Scientist: The target is a nucleic acid-binding protein from Coemansia, possibly just one domain of it.

Target sequence: MFRSALACVSKPTGLTAGPMMNQKRGVQIFMNKAILIGNVGSDVKEFETKNGKMRATFPLATSNRYKDKEGNTLEQTSWHRIALGSTLAERAMRIIQKGAVVQVEGSIRYYTFTNKDGVEVNGSEINGSSFQVLSFPKRKTDEEGQDEDHTAEINTENS

Starting minibinder: MEFKGKMQRGKYVLDLWDNGEDYVVFLKYDDDLMPLQLPKEKVDNDEEYLDKVFDAMIEYVKNQ

Co-folded model of the target and the binder:
Amino acid sequence: MFRSALACVSKPTGLTAGPMMNQKRGVQIFMNKAILIGNVGSDVKEFETKNGKMRATFPLATSNRYKDKEGNTLEQTSWHRIALGSTLAERAMRIIQKGAVVQVEGSIRYYTFTNKDGVEVNGSEINGSSFQVLSFPKRKTDEEGQDEDHTAEINTENS
Amino acid sequence: MEFKGKMQRGKYVLDLWDNGEDYVVFLKYDDDLMPLQLPKEKVDNDEEYLDKVFDAMIEYVKNQ
């Protein structure tokens, strides 16, 4: 019967799966929000999906600091695929550059893709809803553009 | 991060990097760069895992 007494003493000592905090009427029950600040890893790429919709993507690097068993501070870099739609994609193409510091807000999307042998690979991306450039990269060397010397001709008849 | 190697299949290139705790791969194609973090255990314990990942990423970007 001393087991019953242990149950009485078990008030919040590692049994913390209880409900969260003060959710009240009128609040959103579910949320999927990511806020990331990091460095842009490449120039923004725009592409058209198979459904004809325009999207833009770029890789964003963020870092986490943590301590090892000996108390040393270490740094771990994570890479995120940022995806932007329509109007946001167009703006990102204009103002986001490799090396910039960018804040992105959006939702986390998880997906699974497989190869022909059925091997599953799990990925994630951030469906961006907004972004802000916080810092631009240092000035690159200007390239002296020559005239539009073009004239790539297709020669596909003799293959 | 430490570069570990690359693989190529036509216009697609997969770069492999070691970031300490995980591997990070970058699929490159048509000026796009798609990152993916992979657990080292899966990559290290299956010699064909990276090939399978590469195929899967190619299929994904073809169908997006």

Colleague: All the structures and changes in binding here are computed predictions, with nothing measured.

Scientist: What happens with D to E at binder position 32 and L to A at position 36?

Colleague: Predicted binding is much weaker. Both sit in the binder's fourth strand, where D32 rests against target K45 and L36 grazes target F113 and V121. The mutant cannot be placed reliably, so its contacts are unknown. Either the longer acid or the loss of leucine's greasy bulk could be responsible.

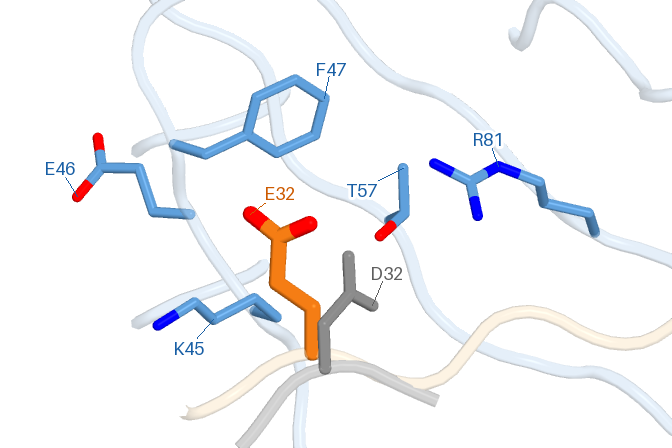
D to E at position 32, overlaid on the earlier pose near target K45 and R81, with the old side chain gray, the new one orange and target residues blue. Only one of the repeated predictions is pictured each time, with dashes for its possible hydrogen bonds; the discussion ignores those that don't recur across predictions.

Scientist: What about D to E at position 31?

Colleague: Predicted binding is essentially unchanged. This loop residue goes from brushing target K45 to brushing target S42. It keeps its charge and stays peripheral, so the extra length seems to matter little.

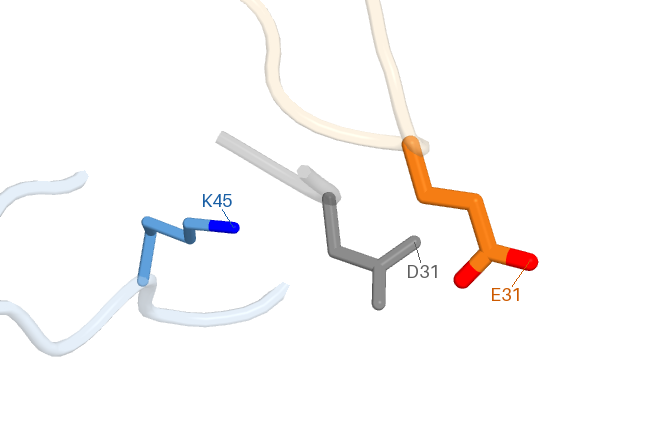
D to E at position 31, with target K45.

Scientist: And Y to S at position 29?

Colleague: That is predicted to strengthen binding, and the mutant becomes the current lead. Position 29 lies in the binder's third strand, and neither side chain makes lasting contact with the target, so the contacts don't explain the gain.

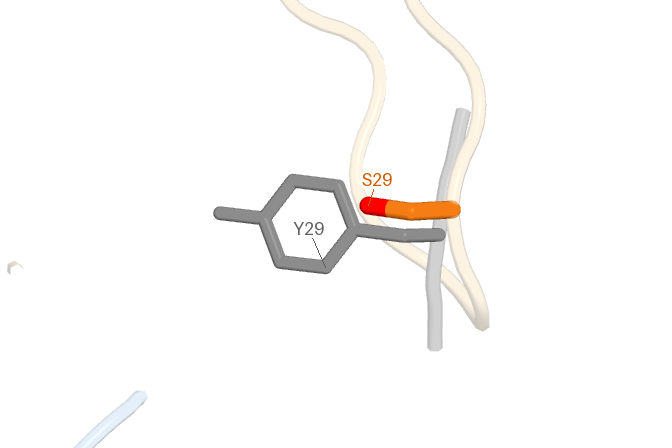
Y to S at position 29, with no target residue close enough to show.

Scientist: With S29 in place, how do D to Y at position 55 and Y to W at position 60 fare?

Colleague: They make a poorer predicted binder. Both are in the binder's second helix. Y55 loses the aspartate's faint touch on target N115. W60 keeps the tyrosine's contacts with target Y111 and F113 and adds R81, while binder L36 gains target V121. Extra contact doesn't guarantee a better fit, and either replacement could carry the cost.

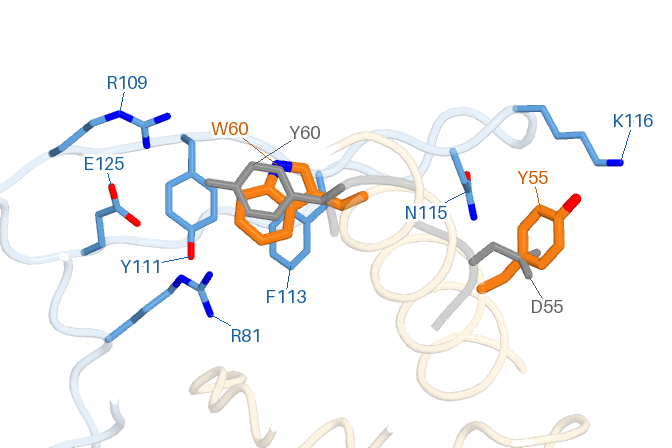
Y to W at position 60 and D to Y at position 55, with target R81, Y111, F113 and N115.

Scientist: Take F to S at position 26 with K to I at position 52.

Colleague: The pair is predicted to impair binding severely, leaving no dependable model of the complex. In the current lead, F26 in the third strand lies against target W79, and K52 in the second helix meets target N115 and V119. Serine cannot cover a tryptophan as an aromatic ring can, a plausible cause, though the isoleucine may contribute.

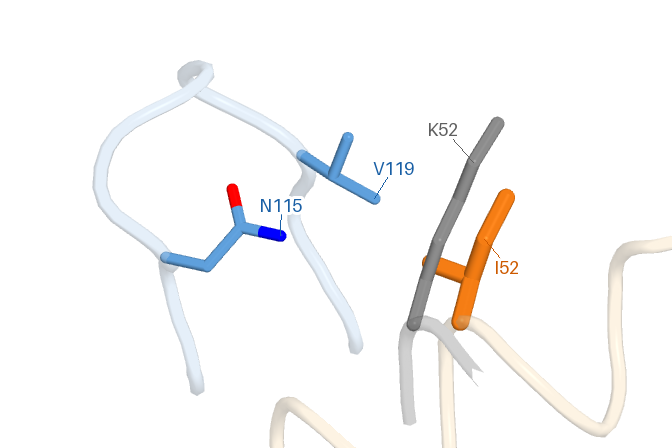
K to I at position 52, with target N115 and V119.

Scientist: What do P to M at position 35 and Q to K at position 64 do?

Colleague: They are predicted to weaken binding greatly, and the mutant's placement is uncertain. P35, in the fourth strand, nestles among target P59, W79 and R81. The terminal Q64 touches target F47 and hydrogen-bonds to R81. A flexible methionine may fit proline's niche poorly, and lysine would bring a positive charge near that arginine.

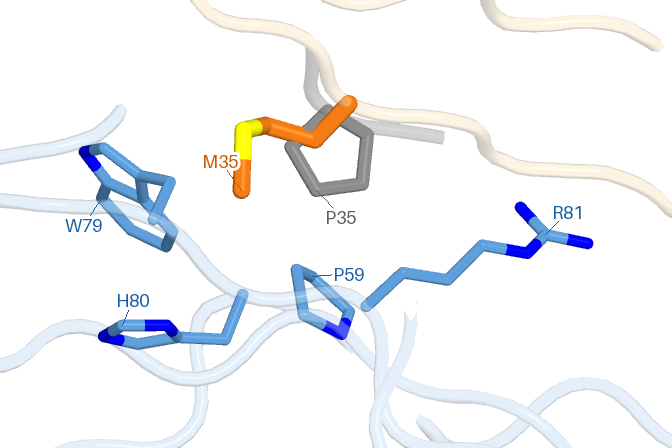
P to M at position 35, overlaid on the earlier pose with target P59, W79 and R81.

Scientist: How about E to L at position 21 and P to I at position 35?

Colleague: This is a far poorer predicted binder, with no trustworthy arrangement on the target. The loop residue E21 normally hydrogen-bonds to target Y66 and leans on Q76. Leucine's side chain cannot make that bond, and isoleucine, though hydrophobic, lacks proline's backbone-fixing ring. Either loss might matter.

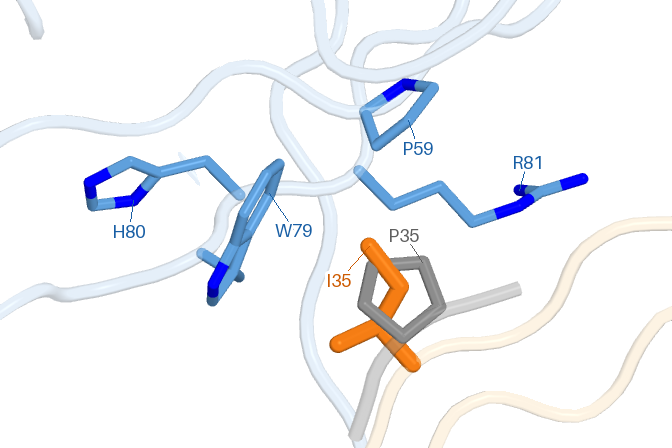
P to I at position 35, with target P59, W79 and R81.

Scientist: And P to W at position 35 with Q to N at position 64?

Colleague: Predicted binding is far weaker, and the model settles on no reliable complex. Tryptophan may be too large for the space beside target P59 and W79, while the shorter asparagine may fall short of target R81.

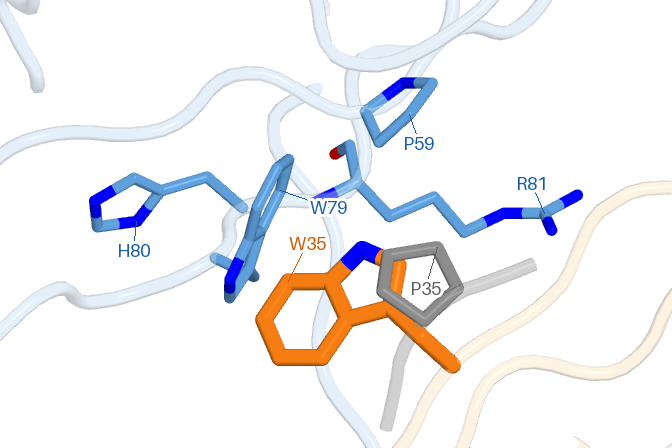
P to W at position 35, with target P59, W79 and R81.

Scientist: What comes of D to R at position 31 and P to S at position 35?

Colleague: They are predicted to weaken binding. R31 reaches target F47 and hydrogen-bonds to the backbone of E48. Binder D32 trades target K45 for a hydrogen bond to T57, and binder M34 gains target Y111. But S35 only skims target W79 and R81 and loses P59, which suggests that the new contacts cannot make up for proline's snug fit.

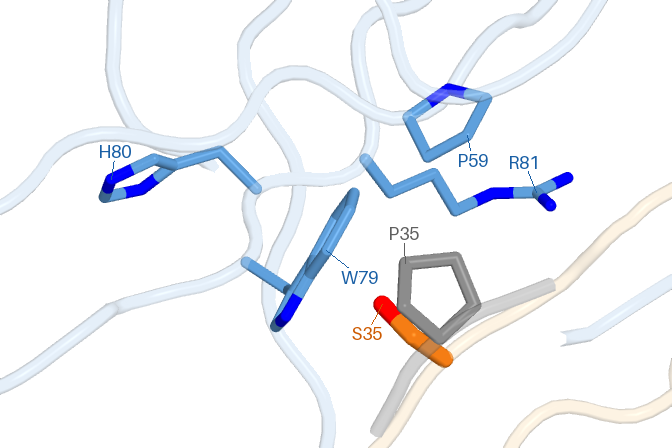
P to S at position 35, with target P59, W79 and R81.

Scientist: Consider E to Q at position 2 and M to P at position 34.

Colleague: That mutant is a much poorer predicted binder, and where it sits is unclear. E2, in the first strand, has no persistent target contact, whereas M34 lies against target R81 and F113. Proline would remove that reach and a backbone hydrogen-bond donor from the fourth strand, making it the likelier cause.

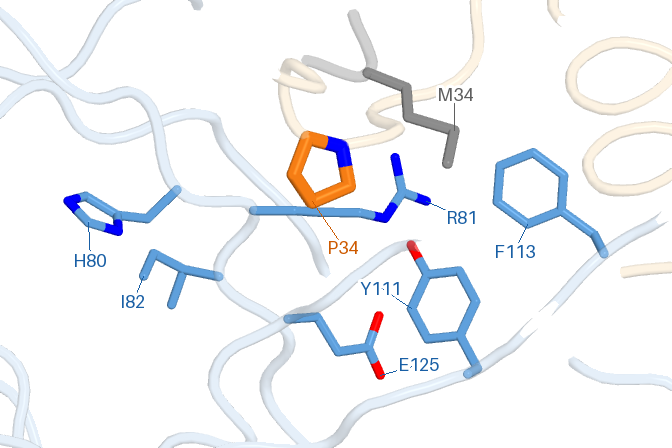
M to P at position 34, overlaid on the earlier pose with target R81, Y111 and F113.

Scientist: What about P to S at position 35 with N to H at position 63?

Colleague: Predicted binding is much weaker, with no credible placement. Besides giving up proline's contacts, this alters N63, which touches target K50 from the end of the second helix. The drop is larger than in the other S35 mutant, so the accompanying replacement appears to matter too.

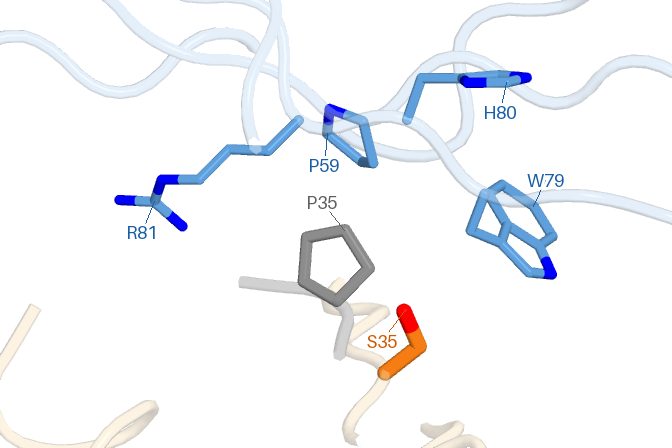
P to S at position 35, with target P59, W79 and R81.

Scientist: And K to P at position 28?

Colleague: This alone is predicted to impair binding sharply, and the complex becomes uncertain. K28 hydrogen-bonds to N155 and touches T156 in the target's tail. Proline cannot keep that bond, but it may also disrupt the binder's third strand, so this doesn't show that the tail is important.

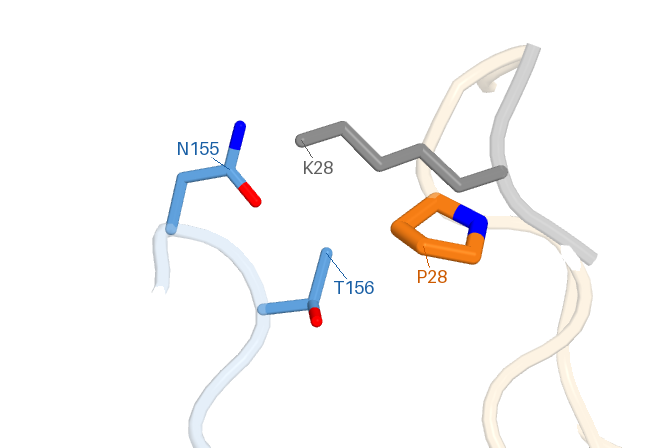
K to P at position 28, overlaid on the earlier pose with target N155 and T156.

Scientist: How does D to E at position 31 behave now that S29 is present?

Colleague: Predicted binding stays about level. The glutamate brushes target S42 and D43 instead of K45, again forming nothing substantial, and it is not kept.

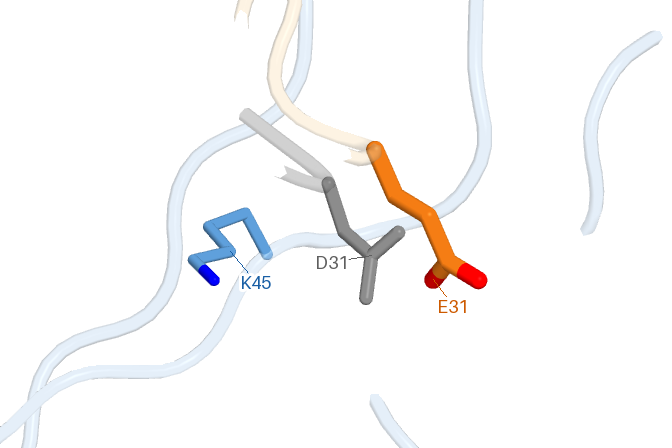
D to E at position 31, with target K45.

Scientist: What of D to S at position 31 with M to F at position 34?

Colleague: Together they are predicted to improve binding, giving a new current lead. S31 only grazes target S42, D43 and K45. F34 keeps methionine's partners, target R81 and F113, and binder L36 now rests on F113 too. A flat ring suits both arginine and aromatic neighbors, though the serine may share the credit.

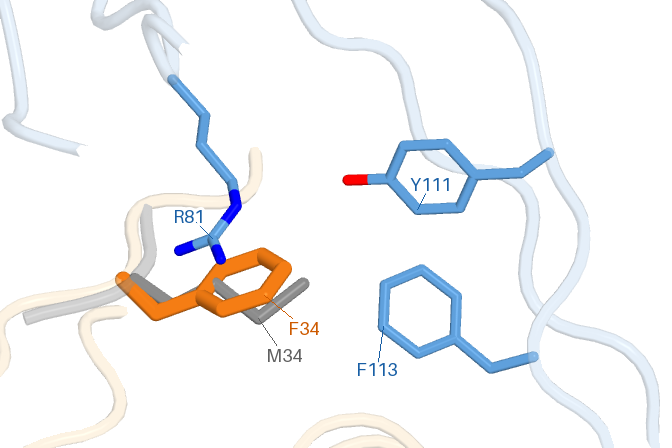
M to F at position 34, with target R81, Y111 and F113.

Scientist: From there, what do F to V at position 34 and L to V at position 36 do?

Colleague: Predicted binding is weaker. V34 retains target R81 but loses F113, which V36 still touches. Binder D32 gains a salt bridge to R81, yet binder E21, V24 and P35 lose their contacts with target Q76, W79 and P59, respectively. The shorter side chains may seat the whole sheet less well.

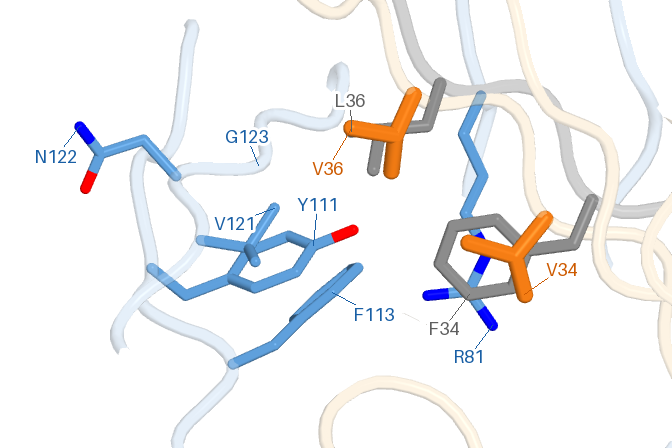
F to V at position 34 and L to V at position 36, with target R81, F113 and V121.

Scientist: How about L to F at position 33 and Y to E at position 49?

Colleague: There is little change in predicted binding, although the binder shifts. In the fourth strand, L33 touches target S42 and P59, while F33 meets P59, W79, H80 and R81, with a backbone hydrogen bond to R81. Binder S31 bonds to target S42, and D32 to T57 and R81. In exchange, binder M1, N19 and E21 lose contacts with target W79, T77 and Q76, and helix position 49 stops brushing V121. Gains and losses seem to cancel, and neither replacement is kept.

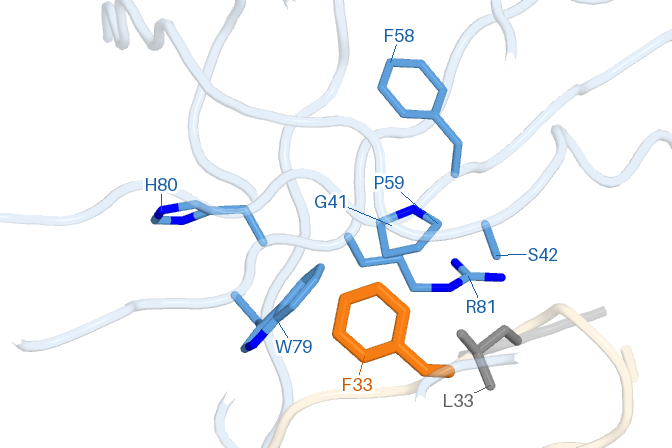
L to F at position 33, with target S42, P59, W79 and R81.

Scientist: And L to F at position 33 with K to G at position 52?

Colleague: This is a far better predicted binder and becomes the current lead. F33 keeps leucine's partners, target S42 and P59. Position 52 swaps side-chain contact with target V119 for a backbone hydrogen bond to N115, perhaps because glycine lets the helix approach more closely. Binder D32 leaves target K45 for a salt bridge with R81, while binder F34 and L36 move from target F113 to Y111 and V121, respectively. Neither replacement appears alone, so the gain belongs to the pair.

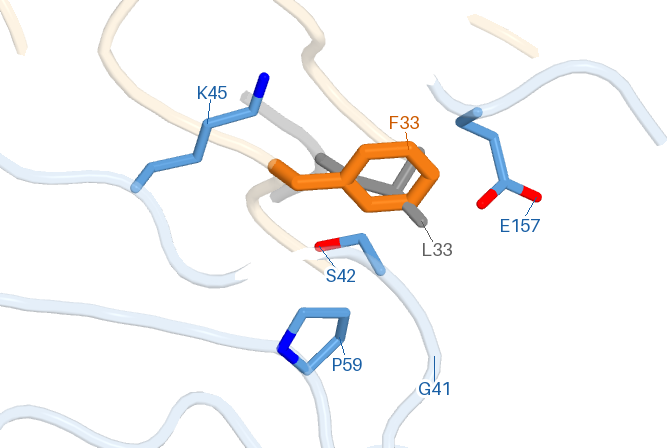
L to F at position 33, with target S42, K45 and P59.

Scientist: What happens with N to D at position 19 and D to Y at position 32?

Colleague: They are predicted to weaken binding greatly. The loop residue N19 hydrogen-bonds to target Q76 and the backbone of T77, whereas D19, lacking the amide donor, only skims T77. Y32 touches target F47 but forfeits the R81 salt bridge. Binder P35 and Q37 also lose hold of target W79, suggesting that these polar links help align the sheet.

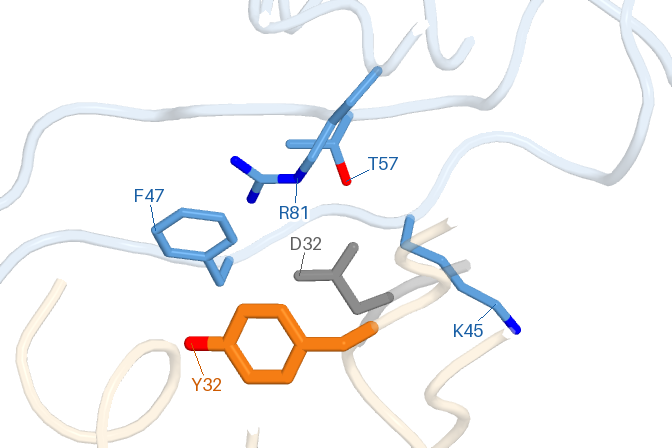
D to Y at position 32, with target F47, T57 and R81.

Scientist: And E to G at position 21 with G to K at position 52?

Colleague: Predicted binding is weaker. G21 loses the glutamate's contact with target Q76, including a backbone hydrogen bond. K52 lies against target N115 and V119 but lacks glycine's backbone bond to N115. That fits a preference for glycine at 52, though the loss at 21 could also explain it.

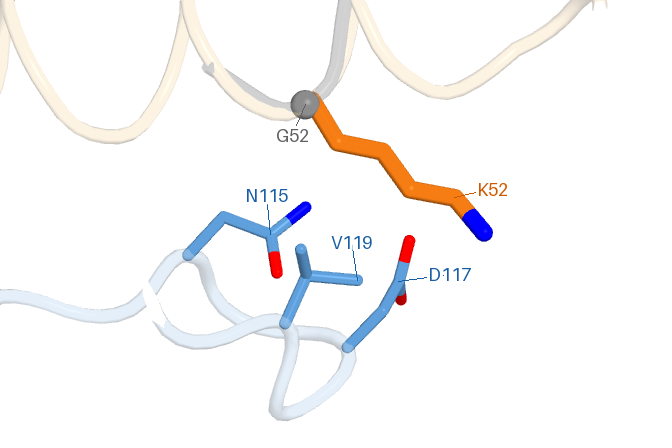
G to K at position 52, with target N115, D117 and V119.

Scientist: Which design comes out best overall?

Colleague: The current lead, carrying S29, S31, F33, F34 and G52. Its predicted binding is far stronger than the starting design's, and its modelled interface is confident.

Final sequence: MEFKGKMQRGKYVLDLWDNGEDYVVFLKSDSDFFPLQLPKEKVDNDEEYLDGVFDAMIEYVKNQ

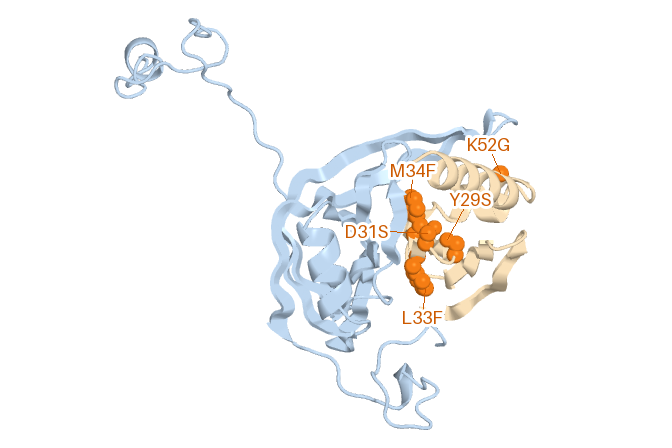
The final complex, with the target pale blue, the binder pale orange and side chains that differ from the start as orange spheres.

Scientist: So what does this target want from a binder?

Colleague: The predictions favor hydrophobic cover on its exposed strands. Binder M1, V24 and F26 gather on target W79, and the compact P35 fits among P59, W79 and R81. Beside it, they favor rings at 33 and 34, against target P59, R81 and Y111, and leucine at 36, against V121. The binder's second helix covers target F113 with A56, M57 and Y60, with glycine at 52 allowing a backbone bond to N115.

Polar groups appear to set the alignment: binder D32 pairs with target R81, N19 and E21 bond to the Q76 and T77 stretch, and Q37 bonds to the backbone of W79. Away from the interface, serine is favored over tyrosine at 29.

The predictions argue against replacing P35, putting proline at 28 or 34, shrinking 26, 34 or 36, and removing those polar links. Most of that evidence comes from paired replacements, so the preference at any one position remains an inference.